# Mutating a minibinder against ScpB

The target is the SMC-Scp complex subunit ScpB.

Target sequence: MVTPIEDELKAKIEAALFMSSEAITLRQIAKIVGRRSEIVARAIHELKETLHDSHRGVYLIENSQGYQLRVKPEFVSIVRPLTPYQDLSRGLLRVLALIAYKQPITQSEVVKVIGNRGYAYVKKLESRGLIGTIKQGRTKALVATKEFANYFGLEDVNDLRKFFEDMAGGEVSETGINQPGSNVPSEGTEESS

Starting binder sequence: MSKSGLSKEERERQDRRNSYMADAAMYDILLLAPNSSLMILYGLTREEVKEKAKEYWEEVEKA

Predicted structure:
């Protein structure tokens, strides 16, 4: 049964899920739309069934972190050109990540890890401006560029370098603090002090 | 041509470790990507990316 209130509630939930960069919990959704969790849970279920229809382009998933919209697998190829990372295959991204993490690194060192396809991957990443070279003695080494940082939504190379120091330094692998991409409240507004 | 004093087996272990490291770094970088890119290009949720990054870093430490 669809009523004006239930339609509007489902629309609000869909908008919240559309705008979220991460899965959001039932509690978070309920707070955003200003309704009780029990009603919101039912509306989510109805929305999920509505989106499951074969003529819709997205569907709703639930996992341990909450609810999220996804493009249906059969439509991924159509929307691929619209994403910021459309031209980075997994292989290219893997090479880019290796360079960004270990920089400065020579092309031969990349090829040792990646295999001979590394030569073509490096050439493509260079042509896209995502990596560059610097002189290192008589040879050249590969480094990530400012364009790479911009590509991933960072303002400059220092932000990229800090990101990897936080992730790969080992000193921040202890707990909690090194979890990028999950709404980490830096500190501040919680009552735990 | 210069051998770094590593046996063939040690060199192969180091190569495996570096390969795991490349994958681990890749999943770390994916944490910077918007959810739409993760879903559309890689078929992954952000939570799956976090889980894979953890798995590959653990493999790096085992190697």
């Amino acid at each position: 049964m669809v009523t004006p209130i239930e339609d509007e509630l489902k629309a609000k939930i869909e908008a919240a899920l559309f705008m979220s960069s991460e899965a959001i919990t039932l509690r978070q959704i309920a707070k955003i739309v200003g309704r009780r969790s029990e009603i919101v849970a039912r509306a989510i279920h109805e929305l999920k069934e509505t989106l499951h229809d074969s003529h819709r382009g997205v569907y709703l998933i639930e996992n341990s972190q909450g609810y999220q919209l996804r493009v249906k697998p059969e439509f991924v190829s159509i929307v691929r050109p619209l994403t910021p990372y459309q031209d980075l295959s997994r292989g290219l991204l893997r090479v880019l990540a290796l360079i960004a993490y270990k920089q400065p690194i020579t092309q031969s060192e990349v090829v040792k890890v990646i295999g001979n396809r590394g030569y073509a991957y490096v050439k493509k990443l260079e042509s896209r401006g995502l990596i560059g070279t610097i002189k290192q003695g008589r040879t050249k080494a590969l480094v990530a560029t400012k364009e790479f940082a911009n590509y991933f939504g960072l303002e400059d190379v220092n932000d990229l370098r800090k990101f990897f120091e936080d992730m790969a330094g080992g000193e921040v692998s202890e707990t909690g603090i090194n979890q990028p991409g999950s709404n980490v409240p830096s500190e501040g507004t919680e009552e735990s002090s | 041509m210069s051998k770094s004093g590593l046996s063939k087996e040690e060199r192969e272990r180091q190569d495996r470790r570096n390969s795991y490291m490349a994958d681990a770094a890749m999943y770390d970088i994916l944490l910077l990507a918007p959810n739409s890119s993760l879903m559309i290009l890689y078929g992954l949720t952000r939570e799956e990316v976090k889980e894979k990054a953890k798995e590959y870093w653990e493999e790096v430490e085992k190697a």

All structures and binding effects described here come from computational prediction, not from measurement.

## Y to A at position 27, I to V at position 29

With these two smaller side chains, the design is expected to be a far weaker binder than the start. Both positions lie in binder helix 1, where Y27 hydrogen-bonds to target R90 and I29 rests among target L93, A97, F148 and F164. The mutant has no reliable pose, so its contacts are unknown. Losing the hydrogen bond or underfilling the hydrophobic patch could each be responsible. The start remains the working design.

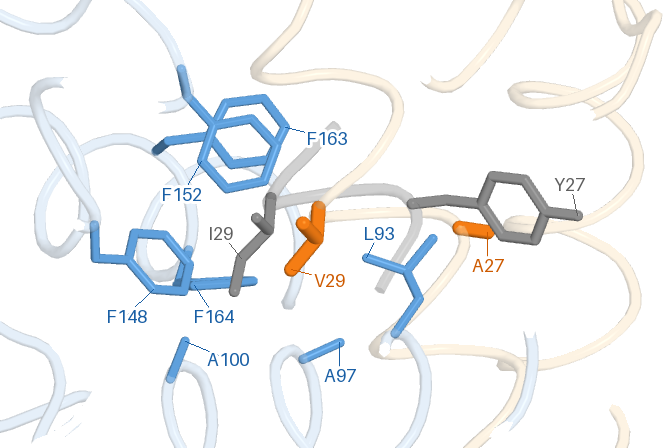
Binder mutations Y to A at position 27 and I to V at position 29, with target L93, A97, F148 and F164; old side chains are gray, new ones orange and target residues blue. The close-ups each come from a single predicted structure, whose polar contacts are dashed; the discussion ignores those that don't recur across predictions.

## Y to K at position 27, K to R at position 50

A large loss of binding is predicted, and the pair is dropped. The complex cannot be modelled with confidence. Binder K50, in helix 3, had no stable target contact, so suspicion falls on position 27: lysine puts a positive charge where tyrosine met the positive target R90.

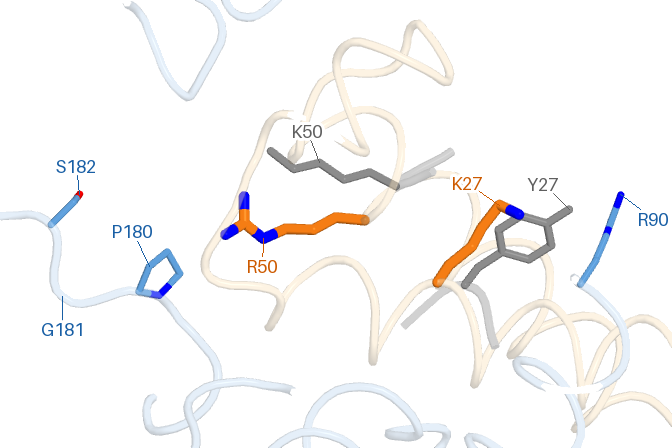
Y to K at position 27 and K to R at position 50, with target R90, P180, G181 and S182.

## L to Y at position 32, K to Y at position 50

The two tyrosines are predicted to weaken binding and are not kept. Binder L32, in helix 1, fits against target F152, L154 and F163, whereas Y32 retains only F163. Binder Y50 just grazes target V172. The pose shifts, bringing binder A33 against target F152 but separating binder P34 from target Y85 and binder N35 from target S21. Tyrosine may be the wrong shape for the space leucine fills.

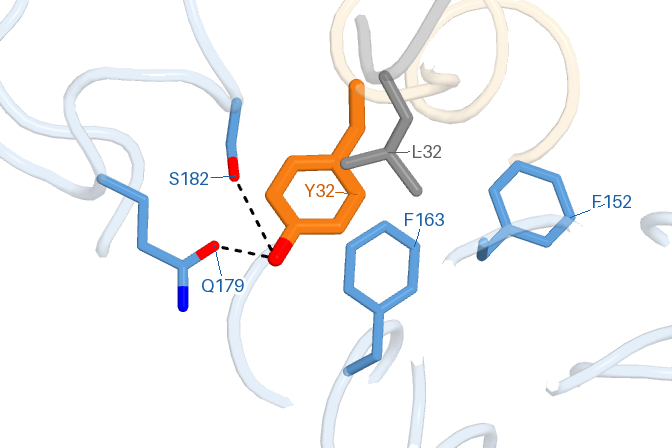
L to Y at position 32, with the old binder overlaid on the new pose and target F152 and F163 drawn.

## S to D at position 37, R to K at position 46

Predicted binding stays about the same, and the working design is unchanged. Binder position 37, in helix 2, loses contact with target Y85, and position 46, in helix 3, no longer brushes target S21 and E22. In the shifted pose, binder A25 reaches target F164. The lost contacts may be minor, or the new one may offset them.

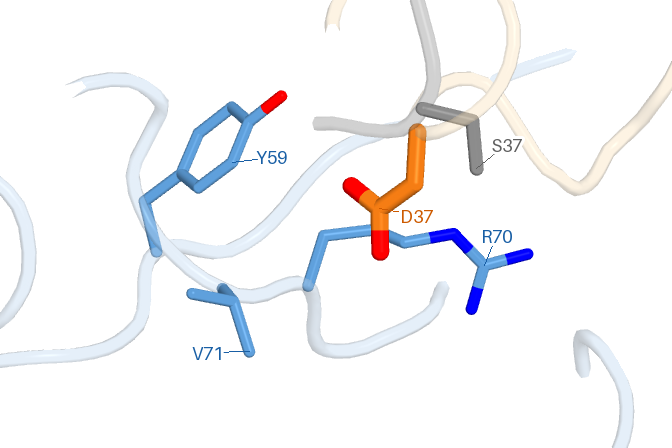
S to D at position 37, with the old binder overlaid on the new pose and target Y59, R70 and V71 drawn.

## A to V at position 25, A to M at position 33

Replacing these alanines is predicted to strengthen binding greatly. In helix 1, binder V25 keeps alanine's contacts with target A97 and Y101 and adds F164. In the following loop, binder M33 stays against target Y85 and extends to F152. The larger nonpolar side chains probably fill space beside aromatic rings that alanine left open, although their separate effects are unknown. Both mutations enter the working design.

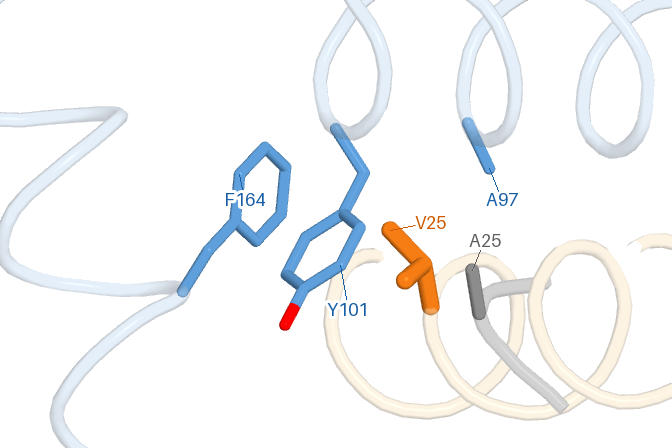
A to V at position 25, with target A97, Y101 and F164.

## I to W at position 29, K to W at position 50

This design is expected to bind far more weakly than the new working design and is set aside. Binder I29 now contacts target A97, F152 and F164; W29 adds target L96, A100 and F148, while binder W50 finds no stable partner. However, the pose moves. Binder Y42 gains target R90, but binder L30, L32 and M33 lose target L93, L154 and F152, respectively. The bulky ring seems to win its contacts by displacing its neighbours.

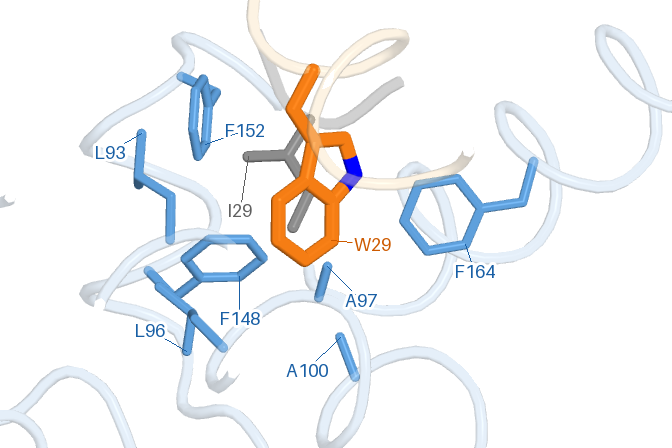
I to W at position 29, with target L96, A97, A100, F148, F152 and F164.

## D to V at position 23, E to S at position 48

Removing both acids brings a large predicted loss, so neither mutation is kept. The working design has salt bridges from binder D23 in helix 1 to target R94, and from binder E48 in helix 3 to target R70. Valine and serine cannot pair with those charges. That is a plausible cause, but the mutant yields no trustworthy pose in which to check it.

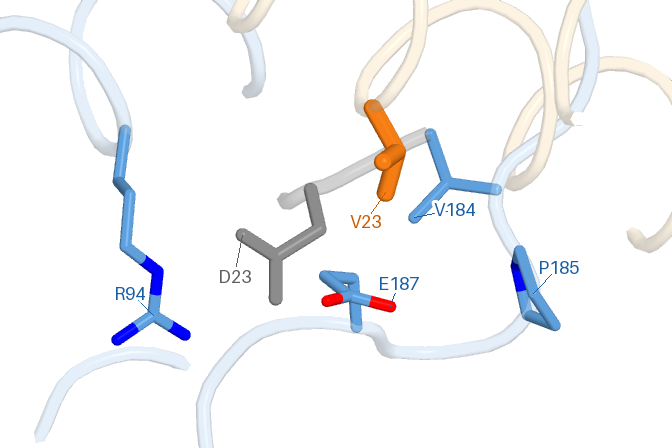
D to V at position 23, with target R94, V184, P185 and E187.

## K to S at position 3, K to E at position 50

Little change in binding is expected, and the working design stands. Serine removes the positive charge of binder K3, a loop residue close to target K112. Binder E50, like the lysine before it, makes no lasting contact. Target R70 loses its backbone hydrogen bond with binder G43 and its salt bridge with binder E48. Either these bonds matter little, or reduced repulsion balances their loss.

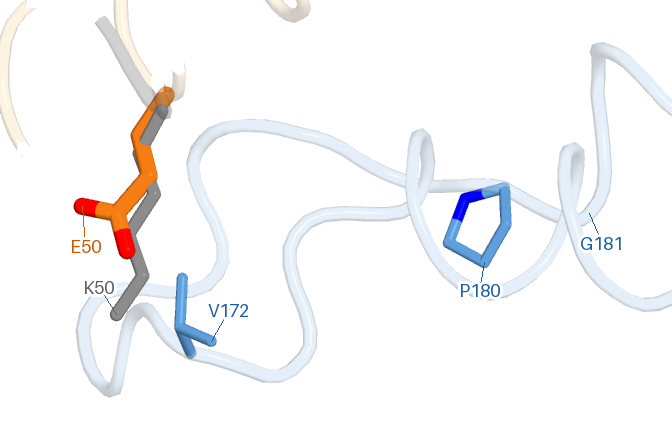
K to E at position 50, with target V172, P180 and G181.

## D to N at position 23, L to N at position 41

Two asparagines leave predicted binding roughly level and are not adopted. Binder N23 still lies against target R94, with a hydrogen bond replacing the salt bridge. In helix 2, binder L41 leaned on target R80, T83, Y85 and Q86; N41 keeps Q86 and hydrogen-bonds to target T83 and the P84 backbone. Binder M33 also gains target L93. Both mutations may be tolerated, or their effects may cancel.

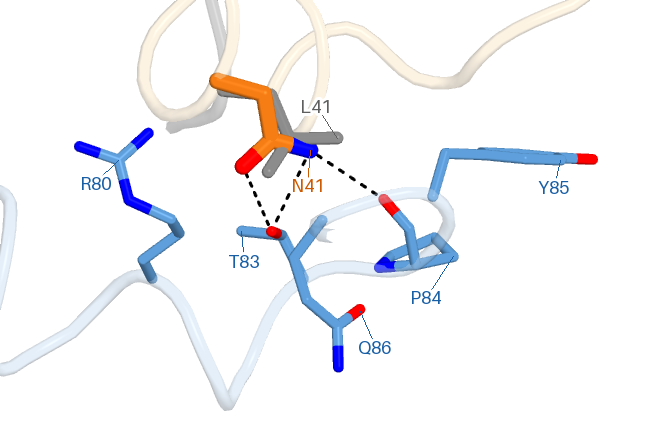
L to N at position 41, with target R80, T83, P84, Y85 and Q86.

## S to D at position 19, L to E at position 41

Adding these acids is predicted to weaken binding, and both are discarded. In helix 1, binder D19 turns serine's side-chain hydrogen bond with target R94 into a salt bridge and retains the backbone bond. Binder E41 forms a salt bridge with target R80 but leaves T83, and the pose shifts. The contacts do not readily explain the loss, although charged groups can cost more to strip of water than their pairing repays.

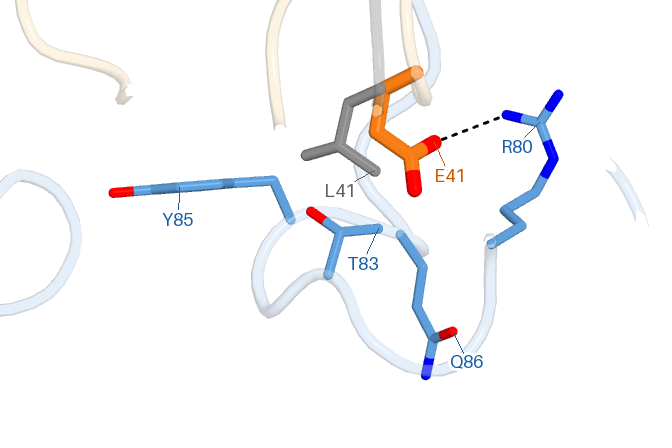
L to E at position 41, with target R80, T83, Y85 and Q86.

## I to H at position 29, L to F at position 41

Here the prediction is a much weaker binder, leaving the working design in place. No dependable pose emerges. Histidine brings a polar ring to the site where binder I29 met nonpolar target A97, F152 and F164, a likely mismatch. Phenylalanine might also crowd target T83, Y85 and Q86, which binder L41 touched.

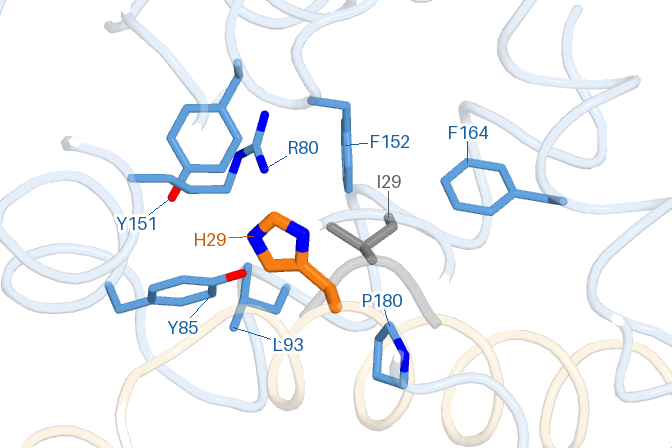
I to H at position 29, with target L93, F152 and F164 among the residues drawn.

## I to F at position 29, E to T at position 47

This pair gives a predicted loss and is not retained. Binder F29 adds target L93, L96 and F148 to isoleucine's contacts. Binder M33 gains target L93, but binder L32 loses target L154. In helix 3, binder T47 stays against target Q65 and removes a negative charge near target E22, which would ordinarily help. As with tryptophan, an aromatic ring at position 29 may disturb the packing around it.

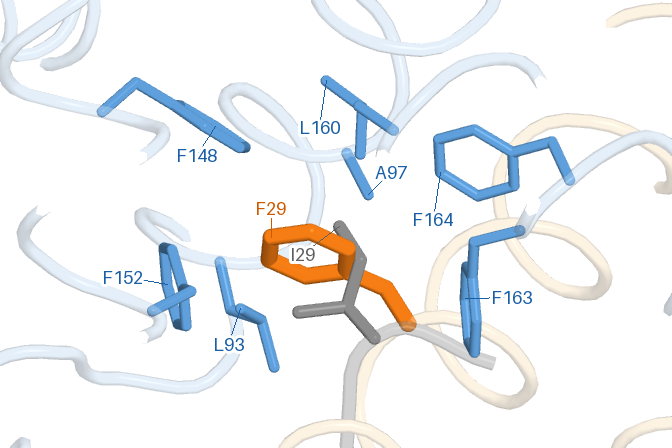
I to F at position 29, with target L93, A97, F148, F152 and F164.

## M to E at position 21, L to E at position 30

Binding is predicted to fall sharply with these glutamates, so the working design holds. In helix 1, binder M21 lay along target Y101 and K102, and binder L30 touched target L93. The mutant cannot be placed reliably. Burying a charge against leucine is probably costly, though either mutation could contribute.

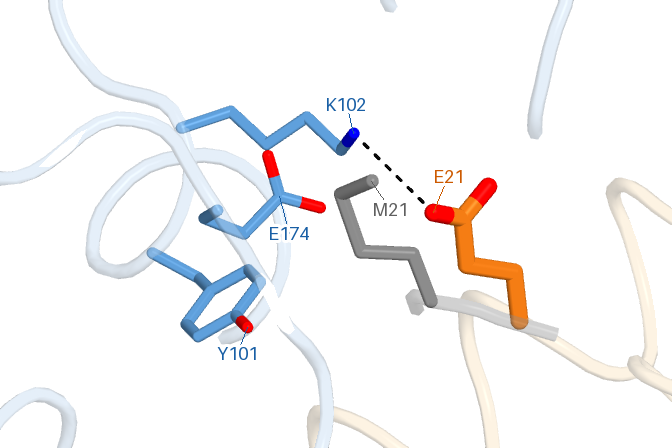
M to E at position 21, with target Y101, K102 and E174.

## M to K at position 21, L to I at position 32

The result is a large predicted loss, and neither mutation carries forward. Binder K21 keeps target Y101 but loses K102, perhaps through charge repulsion. Binder I32 touches target F152 but no longer L154 or F163, suggesting that the branching of a side chain matters even at equal size. Binder M33 also trades target F152 for L93, and binder G43 and E48 lose their bonds to target R70.

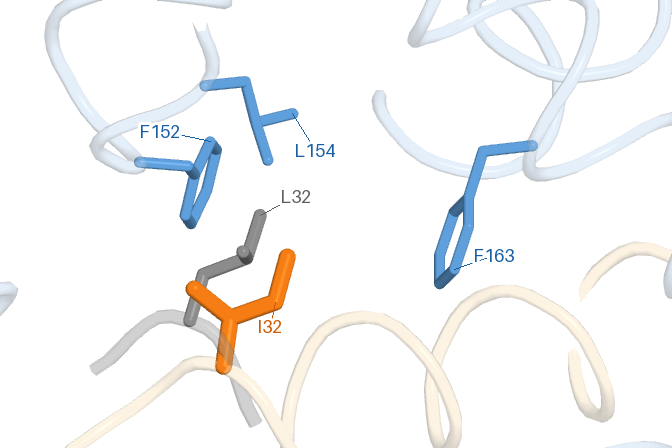
L to I at position 32, with target F152, L154 and F163.

## N to D at position 18, L to N at position 41

This design is expected to be a stronger binder and becomes the working design. In helix 1, binder D18 keeps asparagine's contact with target V113 and adds a salt bridge to target K102. Binder N41 again exchanges some of leucine's packing for hydrogen bonds to target T83 and the P84 backbone.

Elsewhere, binder Y42 gains target R90, binder W57 gains target F164, and binder M33 moves from target F152 to L93. The bonds from binder G43 and E48 to target R70 disappear. Because N41 earlier appeared in a neutral pair, the new salt bridge is a tempting explanation, but neither mutation is tested alone.

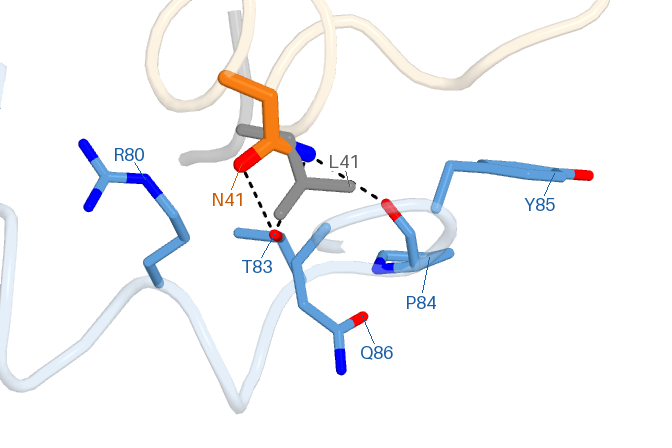
L to N at position 41, shown beside target R80, T83, P84, Y85 and Q86.

## D to P at position 18, D to N at position 23

Against the updated working design, these mutations are predicted to weaken binding greatly and are dropped. Binder P18 touches target V113 but loses the salt bridge to K102, while binder N23 holds target R94 by a hydrogen bond instead of a salt bridge. The pose shifts, with some contacts gained, but binder L32 loses target L154 and binder W57 loses target F164. Proline lacks a backbone hydrogen-bond donor, so it may unsettle helix 1 as well as removing a charge.

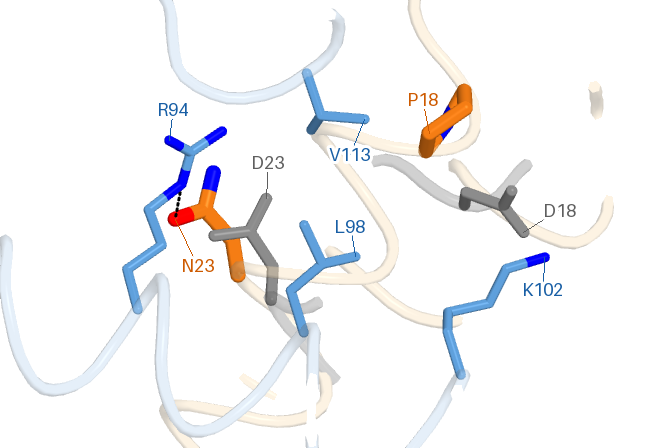
D to P at position 18 and D to N at position 23, with target R94, L98, K102 and V113.

## L to E at position 30, P to D at position 34

A far weaker binder is expected from this pair, which is not kept. Binder L30 met target L93, and binder P34, in the loop after helix 1, rested on target P84 and Y85. The mutant's pose is too uncertain to interpret. Both designs containing E30 fare this way, which suggests, without isolating the cause, that charge is unwelcome beside target L93.

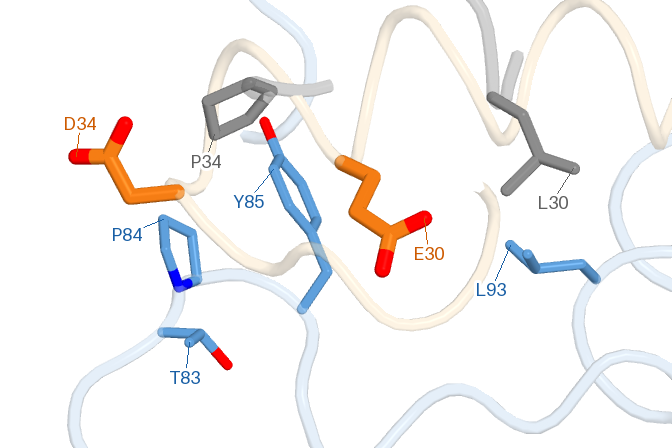
L to E at position 30 and P to D at position 34, with the variant overlaid on the earlier design's pose and target T83, P84, Y85 and L93 drawn.

## M to I at position 21, M to E at position 39

Predicted binding is essentially unchanged, and the working design is retained. Binder I21 contacts target Y101 as methionine did. In helix 2, binder E39 stays against target R70, adding a salt bridge to it and a hydrogen bond to the backbone of target V71. The contacts alone do not explain why these extra bonds bring no gain.

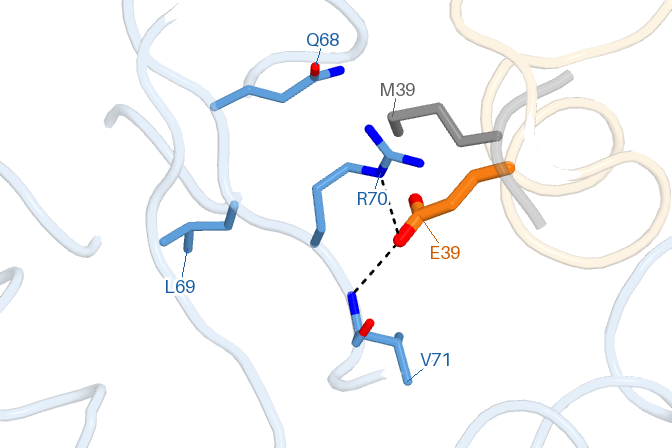
M to E at position 39, with target Q68, L69, R70 and V71.

## The final design and what ScpB wants from a binder

The best design overall carries N to D at position 18, A to V at position 25, A to M at position 33 and L to N at position 41. It is predicted to bind far more strongly than the start, and its interface is modelled with confidence.

Final binder sequence: MSKSGLSKEERERQDRRDSYMADAVMYDILLLMPNSSLMINYGLTREEVKEKAKEYWEEVEKA

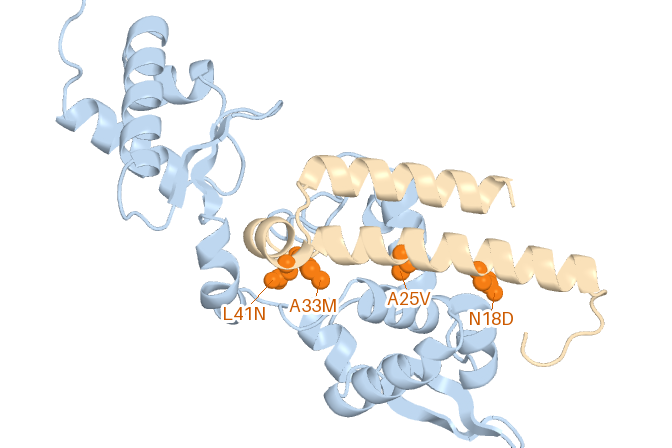
The whole final complex, with the target in pale blue, the binder in pale orange and side chains that differ from the start as orange spheres.

The predictions favor a nonpolar face of medium-sized side chains on helix 1 and the following loop. Binder V25, M26, I29, L30, L32 and M33 cover a target surface that includes Y85, L93, A97, Y101, F148, F152, F163 and F164. The largest predicted gain comes from enlarging positions 25 and 33 together. Binder Y42 and W57 add aromatic contacts, though neither is varied, and position 21 appears to accept methionine or isoleucine.

Around this face, the predictions favor well-placed polar groups: binder D18 against target K102, binder S19 and D23 against target R94, and binder N41 hydrogen-bonded to target T83 and P84. Salt bridges to target R70 appear to matter less.

The predictions disfavor designs with rings at binder position 29, replacements for Y27 or L32, charge at positions 21 or 30, valine at 23 or proline at 18, though each warning rests on paired mutations. Extra contacts alone do not ensure a predicted gain; the favored side chains fit their own sites while leaving the surrounding packing largely intact.